# Mutating a minibinder against a prepilin peptidase domain protein

The target is a prepilin type IV endopeptidase peptidase domain-containing protein from Actinomycetes.

Target sequence: MILEILAIAFFAKIAWYDIRTQMIKNSDLLATGLILLMLYWRNWLISFLNFTIYLMLYFISQRKLGEGDLKLSIICTLPLSSFFQLMHAVTITWLIGGVFALFKPKASFAFAPFMILGTVLAKFSIP

Starting binder: SPFSSLSEEEKAELIEELTEEIAEQIEIAAAFFKETEDEAEEAEEEAREEHGDENYSYSYNPPAEGPVLFAVLFGKIHALVSVEAA

Predicted starting complex, target first:
């Protein structure tokens, strides 16, 4: 109960800070990662797959994908326990982010909220 | 799923088509990013100067078309996974 509340609070903090600054604090990533590992260490393979996906996107984008998003990808899908949950989370993230991008011409934008939202929606919508 | 009624032959054809479309989408995205270099780099440098390099990492900074290309990519990958699971 306490750890789950802290995890939600840190996710909200990361998302809010990213919206304001387009930056992610490495200390928040570490703290959130430790909390998520205490809760969901069994899902480490799903987390590794997510990181691998984002690493591929990082290189496809010629390293234009933010390093903060790459770091966040290491930990953000720890709550997900199956490959199908992961695929839904990634798909949701990029579909919503892509639609948002259509309405934000010439502006970079915070992406952590979409990564967190995709994970949350996949966890509670996909068994 | 919309794919559950397909015969095995129909599934195989769709998987092949989706695999080719995924490969093409990766190439389209890579070509786009290869030709668009400088705006993300400038934004990253400005953020780095403002906040320093100590405890901060940048979050997504490419041209707006980038996220759309990846959205299309993951839509096709999701379709492929759905066909294979059916």
């Amino acid at each position: 109960m306490i750890l789950e509340i802290l995890a939600i609070a840190f996710f909200a903090k990361i998302a809010w800070y990213d919206i304001r600054t387009q930056m992610i604090k490495n200390s928040d990533l570490l703290a959130t990662g430790l909390i998520l590992l205490m809760l969901y260490w069994r899902n480490w393979l799903i987390s590794f797959l997510n990181f691998t996906i984002y690493l591929m996107l990082y290189f496809i984008s010629q390293r234009k994908l933010g390093e903060g998003d790459l770091k966040l990808s290491i930990i953000c899908t720890l709550p997900l326990s199956s490959f199908f949950q992961l695929m839904h989370a990634v798909t949701i993230t990029w579909l919503i982010g892509g639609v948002f991008a259509l309405f934000k011409p010439k502006a970079s934008f915070a992406f952590a909220p979409f990564m967190i939202l995709g994970t949350v929606l996949a966890k509670f919508s996909i068994p | 799923s919309p794919f559950s009624s397909l015969s095995e032959e129909e599934k195989a054809e769709l998987i092949e088509e989706l695999t080719e479309e995924i490969a093409e989408q990766i190439e389209i995205a890579a070509a786009f990013f290869k030709e668009t270099e400088d705006e993300a780099e400038e934004a990253e440098e400005e953020a780095r100067e403002e906040h320093g390099d100590e405890n901060y990492s940048y979050s997504y900074n490419p041209p707006a078309e980038g996220p759309v290309l990846f959205a299309v990519l993951f839509g096709k990958i999701h379709a492929l996974v759905s066909v294979e699971a059916a």

All structures and binding effects described here are computed predictions, not measurements.

## Thr40 and Asp55

What do threonine in place of the binder's Ala40 and aspartate in place of its Asn55 do to binding?

Predicted binding stays about the same. Position 40, in the second helix, rests against target Lys64 either way. Loop residue 55 keeps its backbone pairing with target Asn26 but loses its hydrogen bonds to target Ser27, which appear dispensable. The start remains the best design so far.

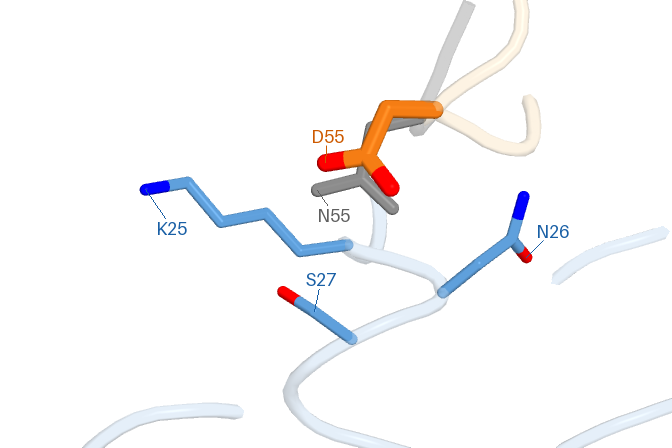
Aspartate (orange) in place of Asn55 (gray), with target Lys25, Asn26 and Ser27 (blue). Only one of the repeated predictions is pictured each time, with dashes for its possible hydrogen bonds; some don't hold up in repeat predictions, and the text doesn't count them.

## Tyr34 and Val70

Do tyrosine in place of Lys34 and valine in place of Phe70 make a weaker binder?

Yes, it is predicted to be weaker, and both are dropped. In the third helix, valine still reaches target Leu57 and Trp94 but no longer Ile60 or Ser61. Position 34 only grazes the target, so the missing ring is the likelier cause.

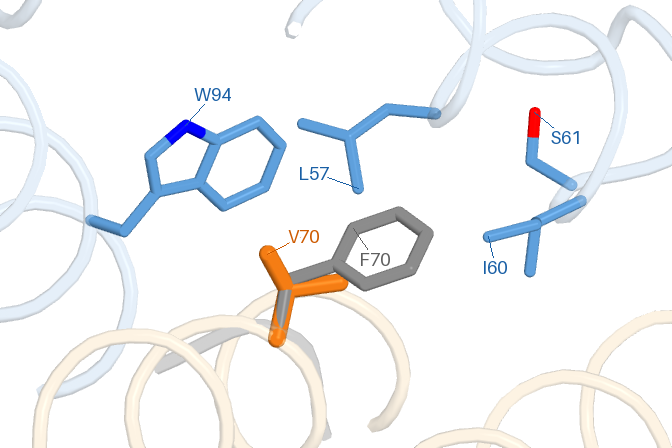
Valine in place of Phe70, with target Leu57, Ile60, Ser61 and Trp94.

## Glu30, Asp55 and Ala61

How do glutamate in place of Ala30, aspartate in place of Asn55 and alanine in place of Asn61 affect affinity?

They raise predicted affinity, and all three carry forward. Where Asn61 hardly met the target, Ala61 lies against target Phe109 and Phe111 and pairs backbones with Phe109. A small nonpolar side chain may let this loop settle closer, though its effect is not isolated. Glu30 stays peripheral.

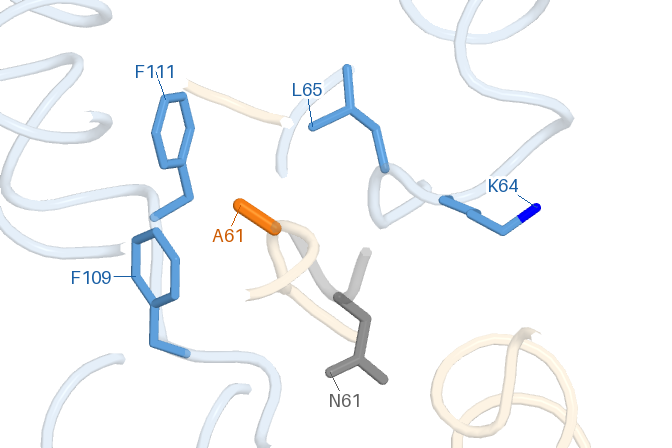
Alanine in place of Asn61, old binder overlaid on the new pose, with target Phe109 and Phe111.

## Asn33, Glu56 and Phe58

What happens to binding with asparagine in place of Phe33, glutamate in place of Tyr56 and phenylalanine in place of Tyr58?

Predicted binding is severely impaired, and the variant is discarded. Previously, Phe33 in the first helix touched target Ser61, while both strand tyrosines lay against target Met23. The variant cannot be placed reliably on the target, so there are no new contacts to interpret.

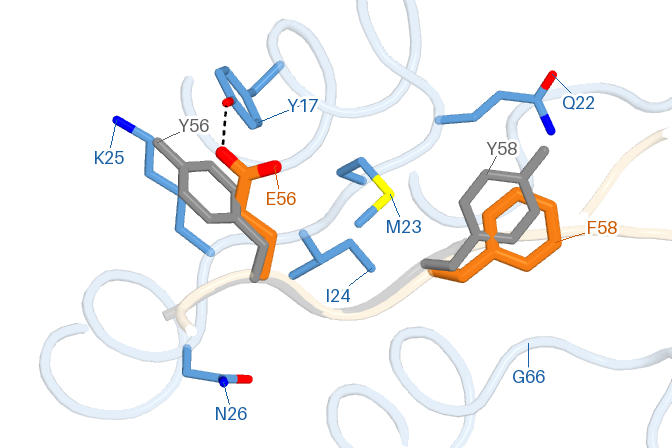
Glutamate and phenylalanine in place of Tyr56 and Tyr58, with target Tyr17, Met23 and Lys25.

## Thr40 and Glu78

Is the binder weaker with threonine in place of Ala40 and glutamate in place of His78?

No, it is predicted to be stronger, and becomes the best design so far. Glu78, in the third helix, keeps histidine's hydrogen bond to target His88, adds one to that residue's backbone and reaches target Thr91. Thr40 regains contact with target Lys64. Either mutation could contribute.

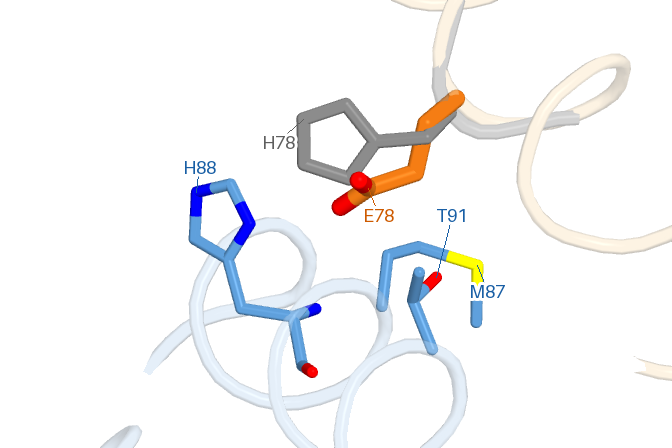
Glutamate in place of His78, with target Met87, His88 and Thr91.

## Ser29, Arg54 and Ser67

What do serine in place of Ala29, arginine in place of Glu54 and serine in place of Pro67 do to affinity?

They lower computed affinity and are not kept. Pro67, in the third helix, fits against target Trp94, Ala101 and Phe109, a nonpolar patch that polar serine merely skims. That probably explains the loss, since the other two positions scarcely meet the target.

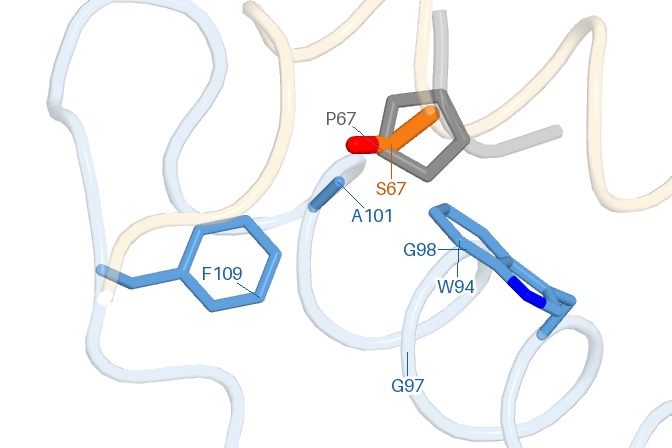
Serine in place of Pro67, with target Trp94, Ala101 and Phe109.

## Glu48, Glu59 and Leu74

How does binding respond to glutamate in place of both Arg48 and Ser59, with leucine in place of Phe74?

Modelled binding suffers greatly, and none is kept. Loop residue Ser59 hydrogen-bonds to target Asp18 and Asp69, whereas glutamate brings a negative charge beside both acids. Arg48's salt bridge to target Glu67 also disappears, and Leu74 covers less of the target. Each is a plausible cost.

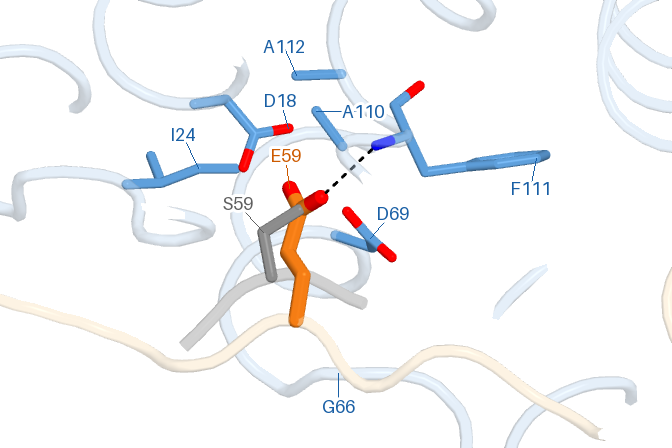
Glutamate in place of Ser59, with target Asp18 and Asp69.

## Tyr64 and Leu71

Do tyrosine in place of Ala64 and leucine in place of Ala71 weaken the binder?

Yes, in the prediction, so both alanines stay. Tyr64 reaches target Pro105 and Lys106 but gives up the loop's backbone pairing with target Ala101. Helix position 71 trades target Trp94 for Thr91 and Leu95. The added bulk may disturb a close fit.

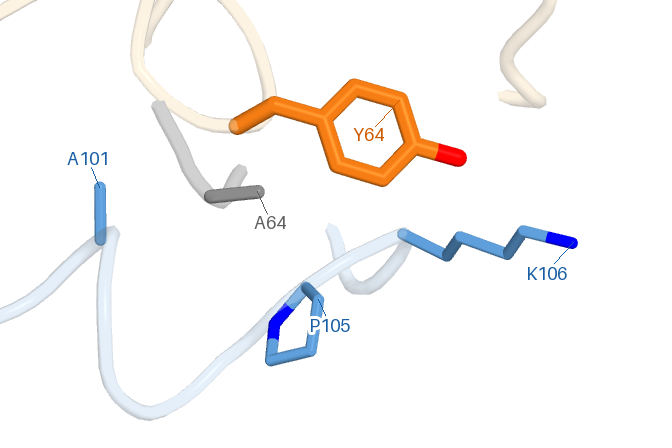
Tyrosine in place of Ala64, with target Ala101, Pro105 and Lys106.

## Ala44, Gln61 and Arg85

Where does affinity go with alanine in place of Glu44, glutamine in place of Ala61 and arginine in place of Ala85?

Predicted affinity falls, and the variant is set aside. Gln61 touches target Ser108 instead of Phe109 and Phe111, and loses its backbone pairing. That may outweigh Arg85's closer contact with target Phe84. Position 44 had little contact to lose.

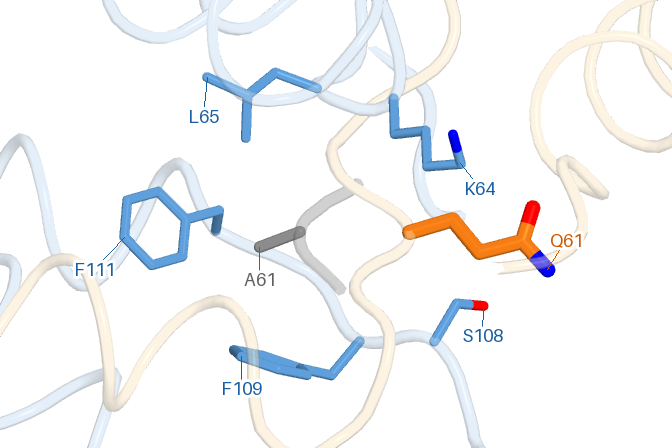
Glutamine in place of Ala61, with target Ser108, Phe109 and Phe111.

## Phe58 and Glu60

What do phenylalanine in place of Tyr58 and glutamate in place of Tyr60 do to binding?

They leave predicted binding essentially unchanged and are not adopted. Phe58 preserves tyrosine's contacts, suggesting the hydroxyl is unnecessary. Glu60 loses packing along target Lys64 to Gly66 but gains a hydrogen bond to target Ser108 and keeps its backbone bonds.

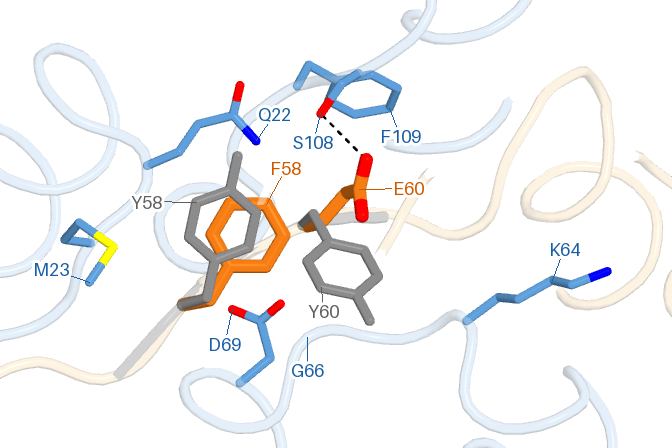
Phenylalanine and glutamate in place of Tyr58 and Tyr60, with target Met23, Gly66 and Ser108.

## Gln30, Tyr33 and Pro54

Is binding weaker with glutamine in place of Glu30, tyrosine in place of Phe33 and proline in place of Glu54?

Yes, it is computed to be weaker, and all are dropped. Local contacts do not explain this, since each mutated position gains some. Elsewhere, the binder's Glu41 and Tyr60 lose their bonds to target Arg63.

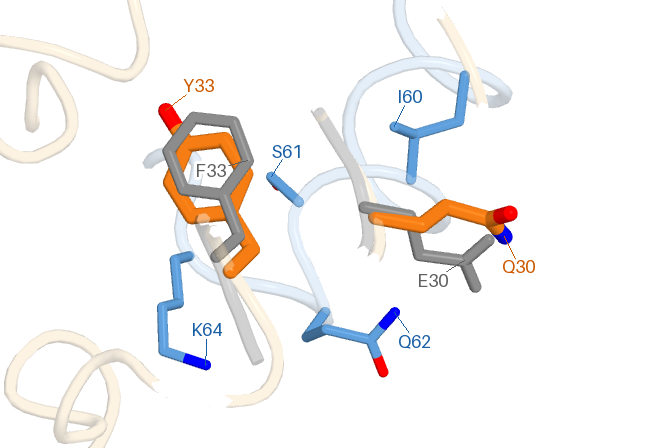
Glutamine and tyrosine in place of Glu30 and Phe33, with target Ile60, Ser61 and Lys64.

## Phe34 and Asn38

How do phenylalanine in place of Lys34 and asparagine in place of Asp38 affect affinity?

They reduce expected affinity, so neither stays. In the first helix, Phe34 only brushes target Gln62, a polar residue that flexible lysine lay against. Loop residue Asn38 gains contact with target Lys64, leaving the cause unclear.

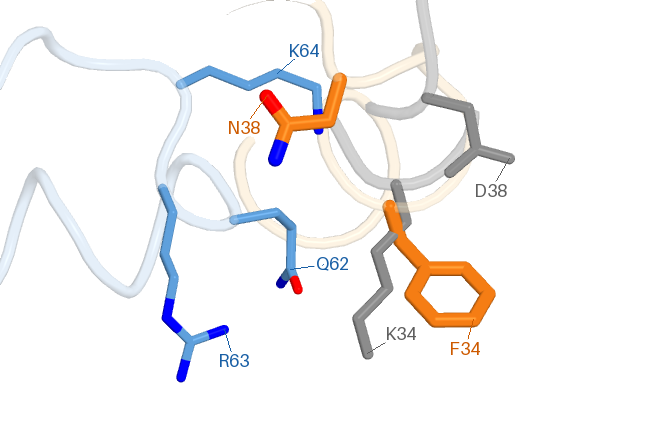
Phenylalanine and asparagine in place of Lys34 and Asp38, with target Gln62 and Lys64.

## Glu61 and Asp78

What happens to binding with glutamate in place of Ala61 and aspartate in place of Glu78?

Predicted binding is impaired, and both are discarded. Like glutamine, Glu61 leaves the target's two phenylalanines for its Ser108. Asp78 keeps the charge but, one carbon shorter, seems unable to hydrogen-bond to target His88. Either loss could matter.

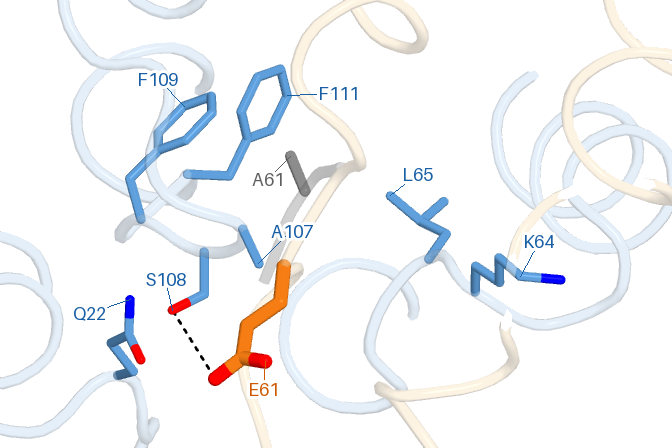
Glutamate in place of Ala61, with target Ser108, Phe109 and Phe111.

## Asn34, Asn58 and Ile61

Is the binder weaker with asparagine in place of both Lys34 and Tyr58, and isoleucine in place of Ala61?

Yes, it is modelled as weaker and goes no further. Ile61 keeps the backbone pairing and adds contacts with target Leu65 and Trp94. However, Asn58 loses the ring's packing against target Gln22 and Met23, and Asn34 loosens from target Gln62, so isoleucine need not be responsible.

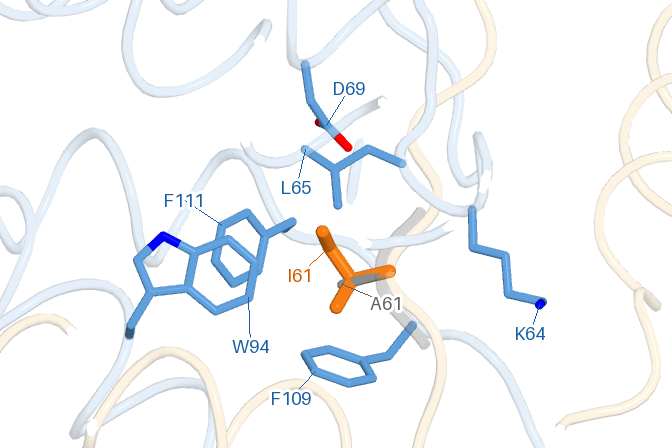
Isoleucine in place of Ala61, with target Leu65, Trp94, Phe109 and Phe111.

## Asn56, Trp67 and Leu85

What do asparagine in place of Tyr56, tryptophan in place of Pro67 and leucine in place of Ala85 do to affinity?

They lower predicted affinity sharply and are dropped. Asn56 no longer reaches target Lys25, but Trp67 and Leu85 both touch more of the target, so contacts explain the fall poorly. Tryptophan may be too bulky against the target helix at Gly97 and Gly98.

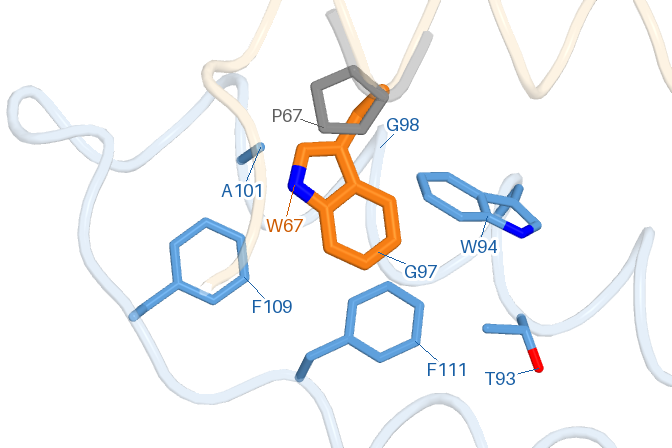
Tryptophan in place of Pro67, with target Trp94, Gly97 and Gly98.

## Pro37, Glu56 and Phe58

How does binding respond to proline in place of Glu37, glutamate in place of Tyr56 and phenylalanine in place of Tyr58?

Predicted binding is enhanced, making this the best design so far. Glu56 retains tyrosine's packing partners, hydrogen-bonds to target Tyr17 and may complement the charge of target Lys25. Phe58 keeps its contacts, and Pro37 might stiffen its loop. Their shares cannot be separated.

Both strand mutations also appeared in the much poorer Asn33 variant. That casts suspicion on losing Phe33, although the designs differ elsewhere too.

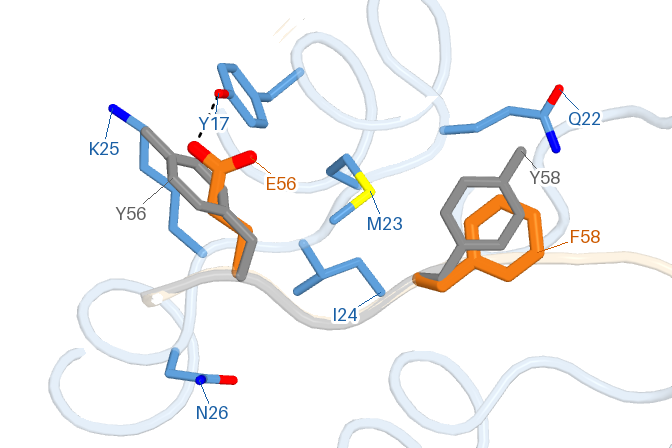
Glutamate and phenylalanine in place of Tyr56 and Tyr58, with target Tyr17, Gln22, Met23 and Lys25.

## Tyr58, Leu74 and Leu77

Do tyrosine in place of Phe58 and leucine in place of both Phe74 and Ile77 make a weaker binder?

Yes, far weaker by prediction, and none is retained. Phe74, in the third helix, spans target Ile53, Leu57, Val90, Thr91 and Trp94, of which leucine reaches only Val90 and Trp94. Tyr58 was tolerated earlier and Leu77 gains contact, so position 74 is the main suspect.

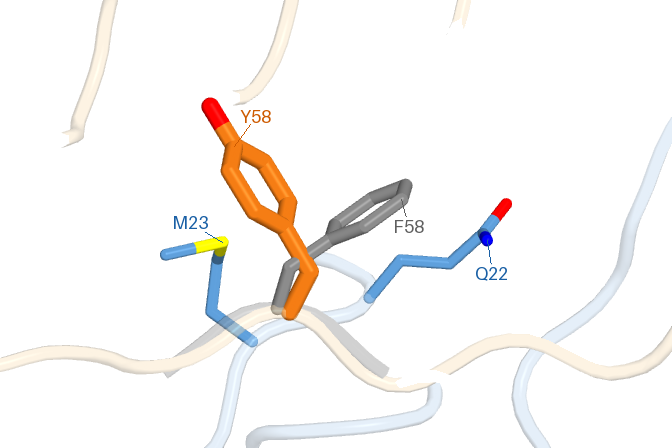
Tyrosine in place of Phe58, with target Gln22 and Met23.

## Tyr36, Asn47 and Ser74

How do tyrosine in place of Thr36, asparagine in place of Ala47 and serine in place of Phe74 affect affinity?

They lower computed affinity and are left out. Ser74 hydrogen-bonds to target Thr91 but loses target Ile53, Leu57 and Trp94, while contacts at positions 36 and 47 change little. Polar bonds apparently cannot replace the ring. The contacts do not explain why the Leu74 variants fare worse still.

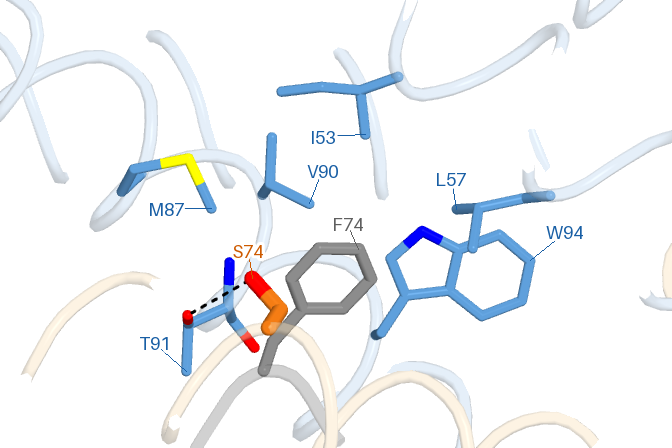
Serine in place of Phe74, with target Ile53, Leu57, Thr91 and Trp94.

## The overall best design

The best design carries Glu30, Pro37, Thr40, Asp55, Glu56, Phe58, Ala61 and Glu78. It is predicted to bind far better than the start, with a confidently modelled interface.

Final binder: SPFSSLSEEEKAELIEELTEEIAEQIEIAEAFFKETPDETEEAEEEAREEHGDEDESFSYAPPAEGPVLFAVLFGKIEALVSVEAA

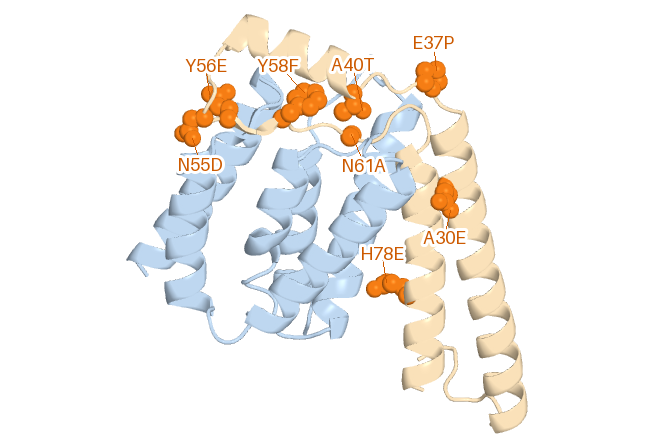
The final complex, with the target pale blue, the binder pale orange and mutated side chains as orange spheres.

What does this target want from a binder?

The predictions favor a strand and loop, binder positions 55 to 61, held by backbone hydrogen bonds. Along it they favor glutamate or tyrosine at 56, an aromatic ring at 58, a small hydrogen-bond donor at 59 beside target Asp18 and Asp69, and alanine at 61 against target Phe109 and Phe111.

In the binder's helices they favor keeping Phe33, compact Pro67 and Ala71, and the rings of Phe70 and Phe74 around target Trp94, with Glu78 long enough to reach target His88.

They disfavor a negative charge at 59, long polar side chains at 61, extra bulk at 64, 67 or 71, and smaller residues at 70 or 74. Because every variant combines mutations, each preference is an inference.